The surface this nanobody covers is mostly one face of a helix, together with the loop that follows it and the edge of a nearby strand. It belongs to an Actinomycetes protein of the polyketide cyclase / dehydrase and lipid transport family, and the sequence may represent just one domain.

Target: MTALDLADDTFVVAPPKVLAKRLGEQAFWRKCWPQVSLDSYQDRGLEGRRWYVNGEVTGSAELWLEPYGDGTVVHLFLRADPAPDKAKPRTVDKLRKRYTIALKDAVVGLKLELEAGRPPGVGRKG

Starting nanobody: QVQLVESGGGLVQAGGSLRLSCAASGSTVSDYSFGWYRQAPGKERELVAAIIRYLPKRYYADSVKGRFTISRDNAKNTVYLQMNSLKPEDTAVYYCAAVDYETLELYWGQGTQVTVSS

Here is the predicted structure of the unmutated complex.
């Protein structure tokens, strides 16, 4: 088990095609996790994508797009380790928190952009 | 559950300014991400500006960059959209929305009309 083993699930009212394009862009990942590079090794089209992750942490990331109702559940995973001299528990906890928060906030940014067409005054439970 | 009320819309001459307010209740604005949106007649609603909870950069649509500024006042539990150098093309109903990180749903205000006359 890697020191960072993160999962983020965010529902976005957008089709998988739009999300696959946006989440495949290097610009998205440079904003999300500027301390690493993602190198795509498997493009699964509308189902998702897999990357090798290198930099501050080393490992893999995965996107799985699950069509659901009028949108898509965006499943994102990071499985990575810091360098051995950065593997102390407190340092790992700080890295885990920073990567988790950054990932959720980056996907929420897409959600704000892509859900502009929802009716005014209507919240979705759920 | 957050509730949002927009205010500050109205009629203004081209080149003028308005400040929209989005008052939040039921939650603290610093815990949410917010977007200002607009919908002109016959057009789709579009995101104009956004504050993402912990990210330092603000988002602005290309059509408003340099003219509009989104900000947050935690003491008043309010998000603002300062709109300067207004153009007739900015005429729209403006909506505030927040993302609830527990439900991951957008919660919308009722909107405020902005009309820019030439």
């Amino acid at each position: 088990m890697t020191a960072l083993d993160l999962a983020d699930d965010t529902f976005v009212v957008a089709p998988p095609k739009v999300l696959a394009k946006r989440l495949g862009e290097q610009a998205f990942w440079r904003k999300c996790w500027p301390q690493v590079s993602l190198d795509s090794y498997q493009d699964r089209g509308l189902e998702g994508r897999r990357w090798y992750v290198n930099g501050e942490v080393t490992g893999s990331a995965e996107l799985w797009l699950e069509p659901y109702g009028d949108g898509t559940v965006v499943h994102l995973f990071l499985r990575a380790d810091p360098a051995p001299d950065k593997a102390k528990p407190r340092t790992v906890d700080k890295l885990r928190k920073r990567y988790t928060i950054a990932l959720k906030d980056a996907v929420v940014g897409l959600k704000l952009e892509l859900e502009a067409g929802r009716p005014p005054g209507v919240g979705r439970k759920g | 559950q957050v509730q949002l009320v927009e205010s500050g819309g109205g009629l203004v001459q081209a080149g003028g300014s308005l400040r929209l307010s989005c008052a939040a209740s039921g939650s603290t604005v610093s815990d949410y991400s917010f977007g200002w949106y607009r919908q002109a007649p016959g057009k789709e609603r579009e995101l104009v500006a956004a504050i993402i909870r912990y990210l330092p950069k603000r988002y602005y649509a290309d059509s408003v960059k340099g003219r509009f500024t989104i900000s947050r006042d935690n003491a008043k539990n309010t998000v603002y959209l300062q709109m300067n150098s207004l153009k007739p093309e900015d005429t729209a109903v403006y909506y505030c929305a927040a993302v609830d990180y527990e439900t991951l749903e957008l919660y919308w205000g009722q909107g405020t009309q902005v009309t820019v006359s030439s």

Residues are numbered sequentially along each chain, with no antibody numbering scheme. All structures and effects described here come from computation, and none was measured in an experiment.

At the start, the binder's CDR2 meets target Ile101 and Asp105. CDR3 lies along the helix from target Lys104 onward and reaches Thr10 on the strand, while framework residues cover target Leu112, Glu113 and the loop. Each variant is made from, and compared with, the working design, meaning the best one so far.

What happens when CDR3 receives Y101H and L106A? The variant is predicted to bind much worse. Binder Tyr101 lies against target Lys104 and Val108 and hydrogen-bonds to Asp105, while binder Leu106 touches target Lys111 and Glu115. With both side chains made smaller, no reliable placement on the target emerges, and the mutations cannot be judged separately.

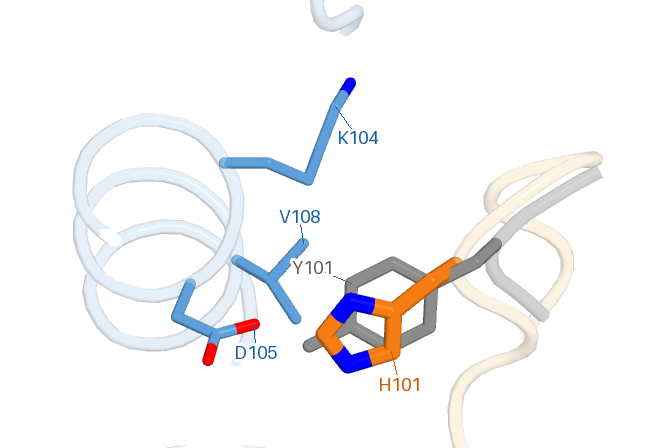
Y101H near target Lys104, Asp105 and Val108, with the old side chain gray, the new one orange and target residues blue. In every panel, a dashed line is a polar contact in that particular model; the discussion ignores those that don't recur across predictions.

How do R53K and P56G in CDR2 affect the design? They are predicted to improve binding greatly, and this becomes the working design. Binder Arg53 had a salt bridge to target Asp105, which lysine only grazes, and position 56 makes no steady contact before or after. The gains are next door: binder Tyr54 now rests on Asp105, and binder Leu55 meets target Ala102 and hydrogen-bonds to Asp105 through its backbone. Exchanging rigid proline for glycine may let the loop settle, though neither mutation is tested alone.

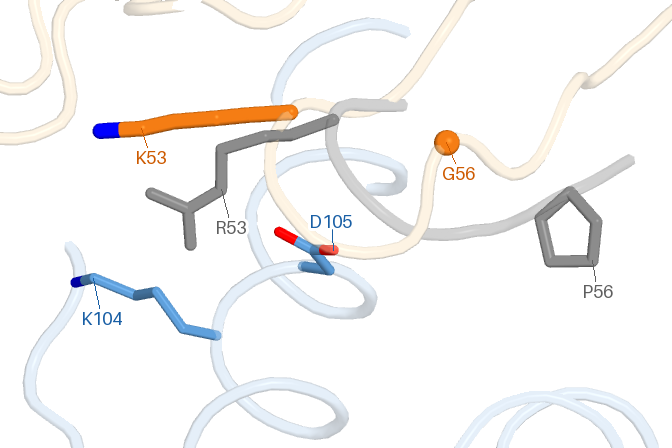
R53K and P56G, shown with target Lys104 and Asp105.

What about A50I and K57S, also in CDR2? This pair is predicted to bind better and is carried forward. Binder Ala50 hardly reaches target Leu112, whereas the larger isoleucine sits against it, and binder Leu47 loses its contact there. Ser57 gives up the lysine's hydrogen bond to the backbone of target Lys31. Closer hydrophobic cover of Leu112 plausibly outweighs that loss.

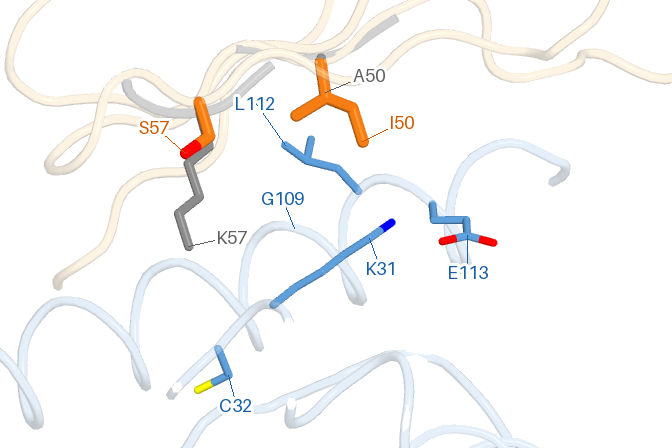
A50I and K57S, with target Lys31, Leu112 and Glu113 among the residues drawn.

How does CDR3 respond to V99L with Y101K? Predicted binding is much worse. Binder Val99 spans target Val108, Lys111 and Leu112, but leucine retains only Leu112, and lysine at binder position 101 holds none of the tyrosine's contacts. Binder Ile52 and Tyr54 find new neighbors on the helix, yet Tyr54 loses target Ile101 and its backbone bond to Asp105, and binder Leu104 leaves target Thr10. The disturbance thus extends beyond the mutated pair.

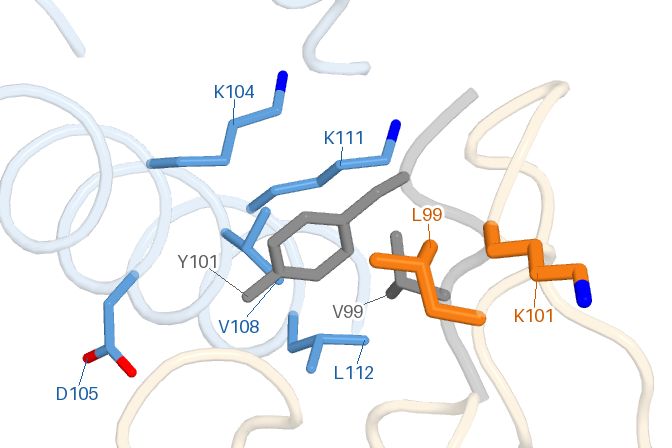
V99L and Y101K beside target Lys104, Asp105, Val108, Lys111 and Leu112.

What does I52M do on its own? The CDR2 mutation is predicted to improve binding and joins the working design. Isoleucine touches only target Asp105, while methionine also reaches Val108 and Gly109. A glycine leaves open space on a helix surface, and the long, flexible methionine seems suited to lying across it.

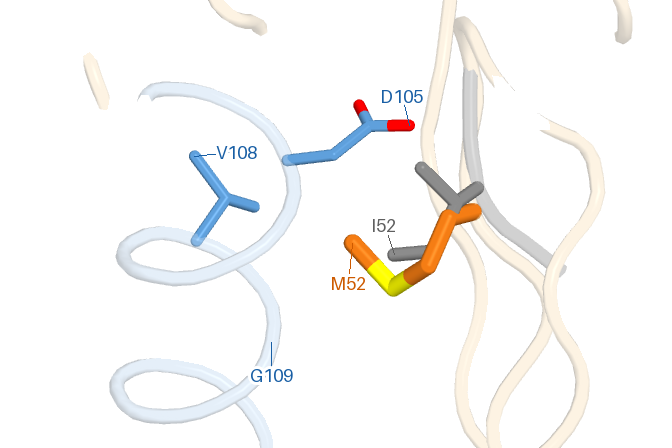
I52M with target Asp105, Val108 and Gly109.

What follows from combining S33I in CDR1 with L55N in CDR2? The combination is predicted to impair binding severely, and the model finds no dependable arrangement of the complex. Binder Ser33 sits just at the edge of target Asp105, Val108 and Leu112, where isoleucine may be too bulky. Binder Leu55 covers target Ile101 and Ala102, a nonpolar patch that asparagine may suit poorly. Either change could be responsible.

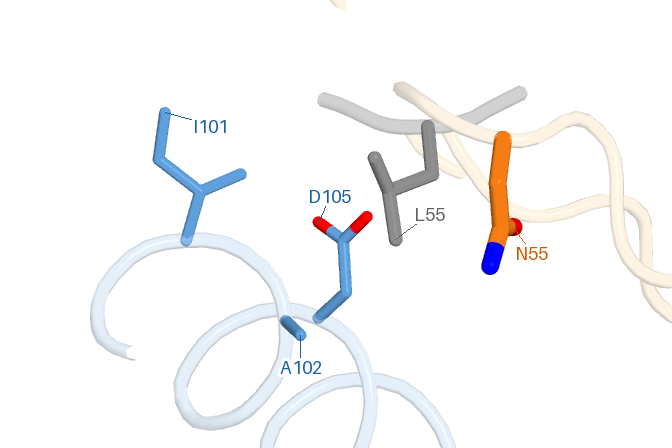
L55N next to target Ile101, Ala102 and Asp105.

How does Y101P fare in CDR3? It is predicted to bind worse. Proline still touches target Lys104 but loses Val108 and the hydrogen bond to Asp105, presumably because its small ring has neither the reach nor the hydroxyl of tyrosine. A contact gained between binder Arg45 and target Ala116 does not compensate.

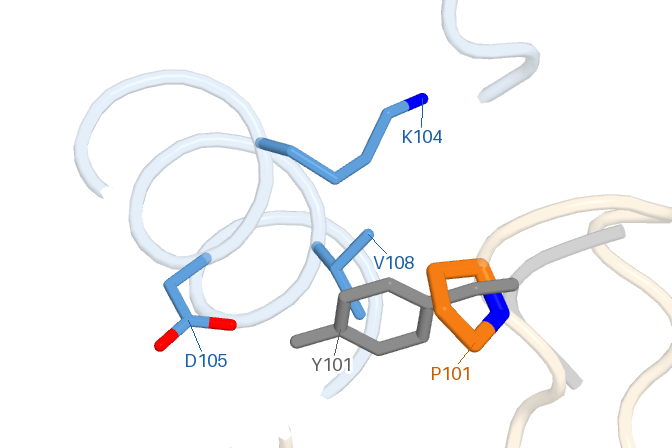
Y101P alongside target Lys104, Asp105 and Val108.

What is the effect of M52V together with L104G? These mutations are predicted to impair binding. Valine at binder position 52 keeps target Asp105 but falls short of Val108 and Gly109. In CDR3, Gly104 preserves the backbone hydrogen bond to target Lys111 but has no side chain to lay on Thr10 and Phe11. Both substitutions uncover target surface, so both may contribute.

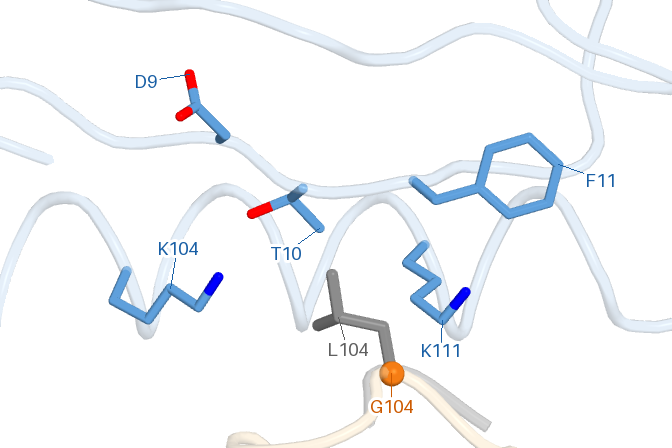
L104G with target Thr10, Phe11 and Lys111 among the residues drawn.

Where does L106M leave the design? Predicted binding is about the same, and the working design keeps its leucine. The CDR3 methionine maintains contact with target Glu115 and adds Leu112, while binder Tyr37 picks up Leu112 and binder Arg45 picks up target Ala116. The position appears to accept either nonpolar side chain, and the added contacts bring no evident benefit.

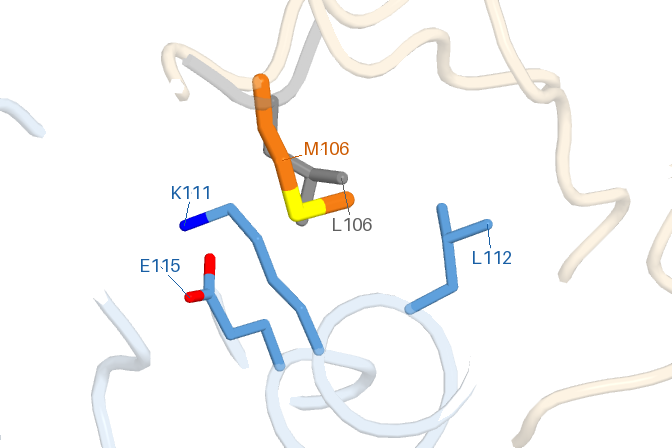
L106M near target Lys111, Leu112 and Glu115.

What happens with G35L in CDR1 and I50V in CDR2? The variant is predicted to bind far worse. Binder Leu35 now presses on target Leu112, the shorter Val50 nearly lets go of it, and the nanobody shifts. Despite new contacts for binder Leu47 and Leu104, binder Tyr37 loses target Ala116 and its hydrogen bond to the Leu112 backbone, and Leu47 leaves target Glu113. Bulk at position 35 may push the framework aside, although I50V could share the blame.

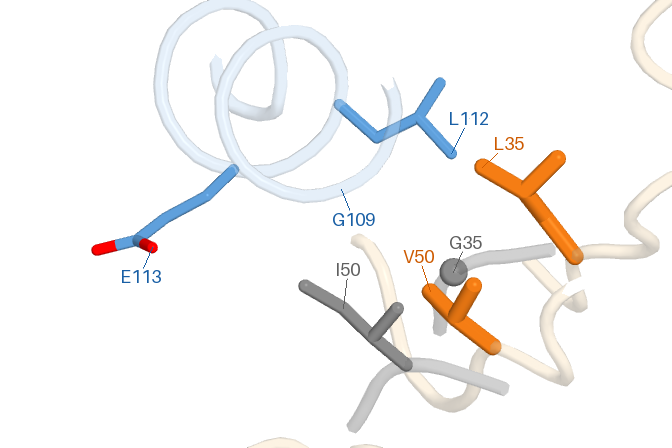
I50V and G35L around target Gly109, Leu112 and Glu113.

How do K53A and L104F compare with the working design? They are predicted to impair binding markedly. Binder position 53 only brushes target Asp105 with either side chain. Binder Phe104 keeps the backbone bond to target Lys111 and the contact with Thr10, but trades Phe11 for Asp9, and binder Trp108 gains target Ala116. The rigid ring may fit the strand less well, but these modest changes do not explain so large a drop.

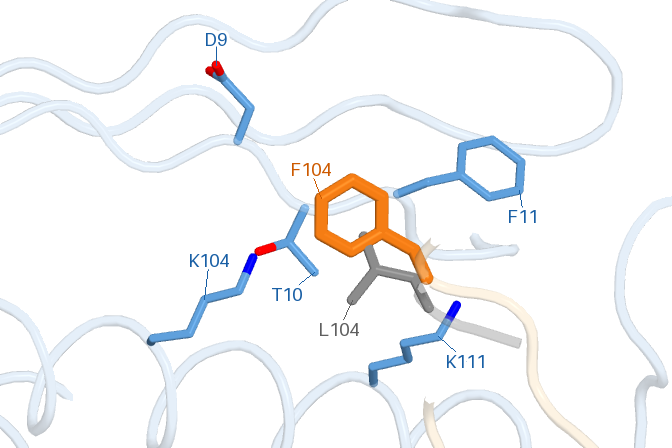
L104F with target Asp9, Thr10, Phe11, Lys104 and Lys111.

What does the single mutation Y101R bring? It is predicted to bind much worse, with no trustworthy position on the target. Arginine could in principle pair with target Asp105, but it removes the ring that lies on Val108 and puts a positive charge near target Lys104. Those are possible causes only, since there are no reliable new contacts to inspect.

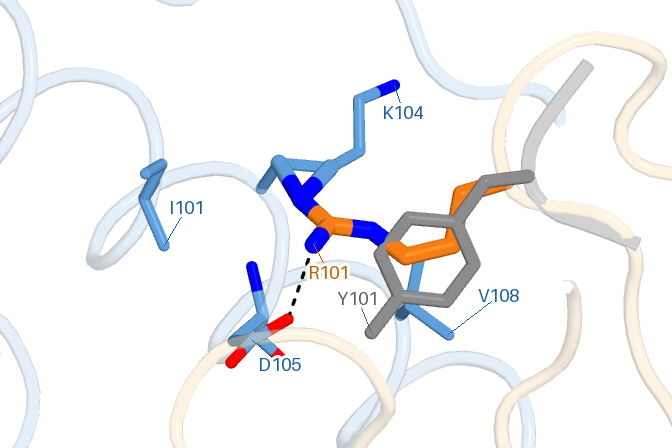
Y101R among target Ile101, Lys104, Asp105 and Val108.

And Y101F, which removes just the hydroxyl? The predicted impairment of binding is large. Phenylalanine still lies against target Lys104 and Val108, but the hydrogen bond to Asp105 is gone. This suggests that the ring alone is insufficient, and that the covered aspartate benefits from a polar partner here.

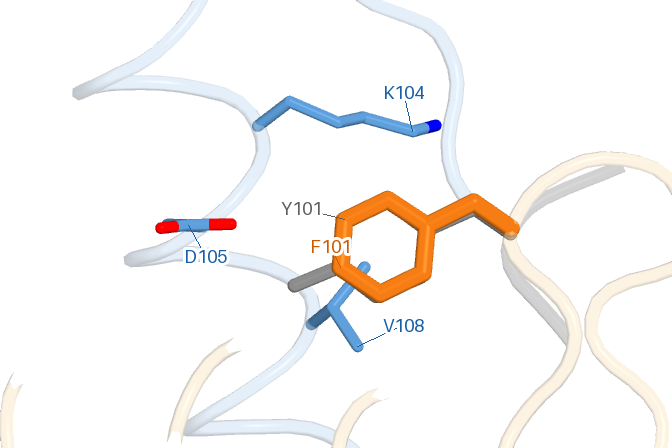
Y101F beside target Lys104, Asp105 and Val108.

What if the same position takes an acid, as in Y101D? The design is predicted to bind worse. Aspartate touches target Lys104 without forming a salt bridge, and loses both Val108 and the bond to Asp105. The contacts do not explain why aspartate and proline cost less than phenylalanine, which preserves more of them.

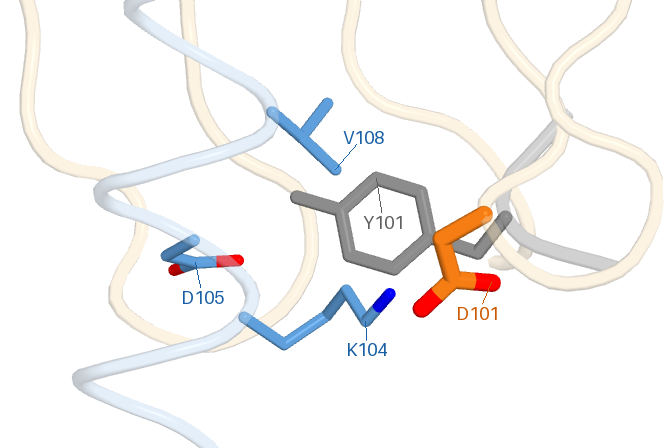
Y101D with target Lys104, Asp105 and Val108.

How do the aromatic exchanges Y54F and Y101W play out? Together they are predicted to impair binding heavily, leaving the placement of the nanobody uncertain. Binder Tyr54 rests on target Ile101 and Asp105 and bonds to the latter through its backbone, which phenylalanine could also do. Tryptophan at binder position 101 is larger than tyrosine and lacks its hydroxyl. The earlier results make it the likelier cause, without clearing Y54F.

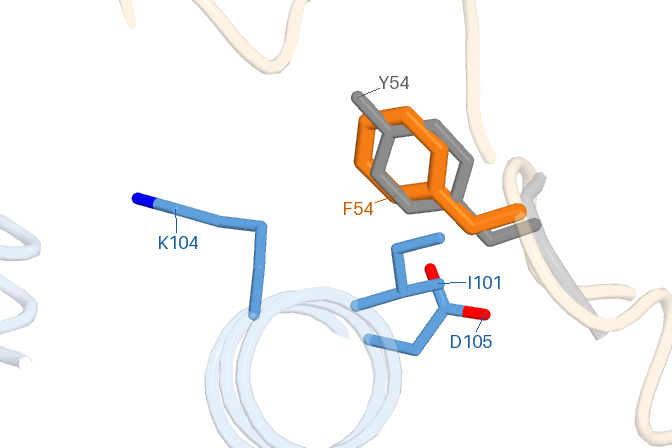
Y54F near target Ile101, Lys104 and Asp105.

What does S33P do in CDR1? It is predicted to bind far worse. Proline makes firmer contact with target Val108 and Leu112 than serine does, while binder Arg45 gains target Ala116 and binder Leu106 gains Leu112. The contacts therefore do not account for the result. Proline restricts the backbone and removes an amide hydrogen, which might distort the base of the loop.

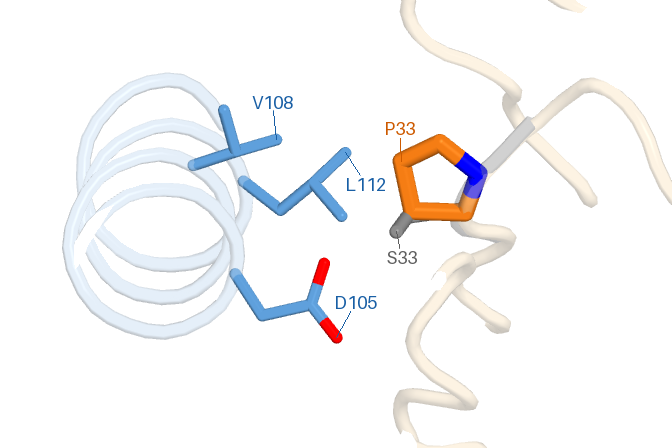
S33P with target Asp105, Val108 and Leu112.

What is the result of L104E in CDR3? Predicted binding is essentially unchanged, so the mutation is not kept. Glutamate retains the contacts with target Thr10 and Phe11 and the backbone bond to Lys111. It adds a hydrogen bond to the Phe11 backbone and a salt bridge to target Lys104, and binder Tyr37 gains target Leu112. The cost of drawing a charged group out of water may offset the new bonds.

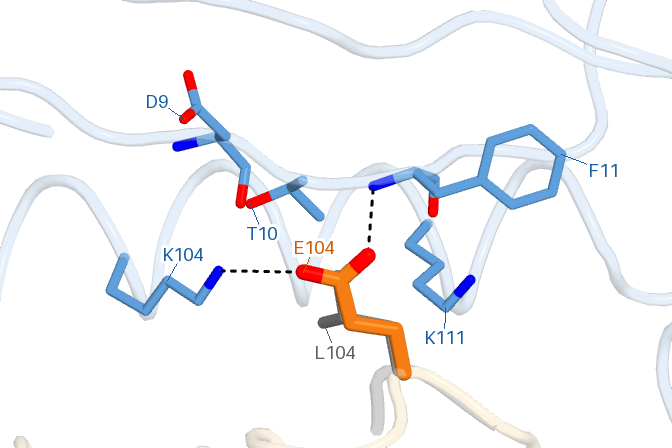
L104E next to target Thr10, Phe11, Lys104 and Lys111.

How does the design respond to G35R in CDR1 and G56S in CDR2? It is predicted to bind much worse, and no convincing complex forms in the model. The binder's glycines sit just within reach of the target, Gly35 by Leu112 and Gly56 by Asp105. Arginine may crowd the leucine, and serine may restrict the CDR2 turn, but their effects cannot be separated.

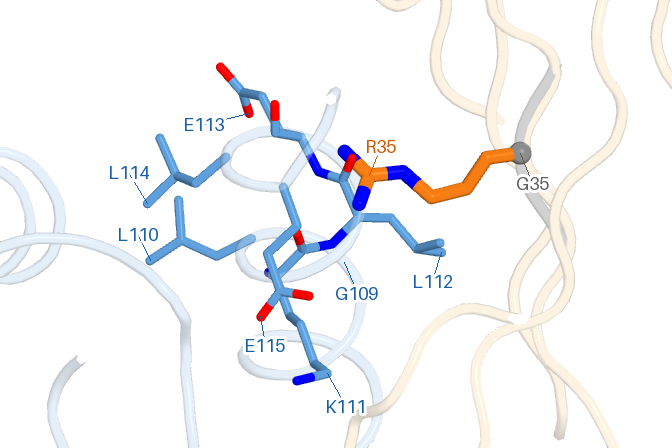
G35R, with the variant laid onto the earlier design's pose, near target Gly109 through Glu115.

The best design overall carries A50I, I52M, R53K, P56G and K57S, all in CDR2. It is predicted to bind far better than the starting nanobody, and its interface is modelled with confidence.

Final nanobody: QVQLVESGGGLVQAGGSLRLSCAASGSTVSDYSFGWYRQAPGKERELVAIIMKYLGSRYYADSVKGRFTISRDNAKNTVYLQMNSLKPEDTAVYYCAAVDYETLELYWGQGTQVTVSS

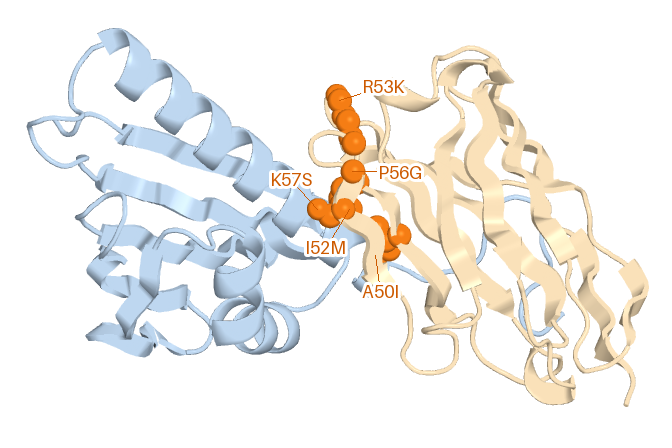
The whole final complex, with the target pale blue, the binder pale orange and the side chains that differ from the start as orange spheres.

The predictions favor a binder that covers the helix's nonpolar face while supplying hydrogen bonds to target Asp105. Binder position 101 calls for tyrosine, with its ring on target Lys104 and Val108 and its hydroxyl on Asp105, and every variant that replaces it fares worse. Position 52 favors a long, flexible nonpolar side chain that reaches target Val108 and Gly109. The best design also places binder Ile50 and Val99 against target Leu112, and binder Tyr54 and Leu55 over target Ile101, with their backbones bonded to Asp105. Binder Lys53 and Gly56 are favored as a pair, even without the original salt bridge.

The edges are more forgiving. Binder position 104 accepts leucine or glutamate against target Thr10 and Phe11, and position 106 accepts leucine or methionine beside target Glu115. The predictions argue against proline at binder position 33 and against disturbing the framework's hold, through Tyr37 and Leu47, on target Leu112, Glu113 and Ala116. More tentatively, since the evidence comes from paired mutations, they favor keeping binder positions 33 and 35 small and avoiding leucine at 99, asparagine at 55, and glycine or phenylalanine at 104.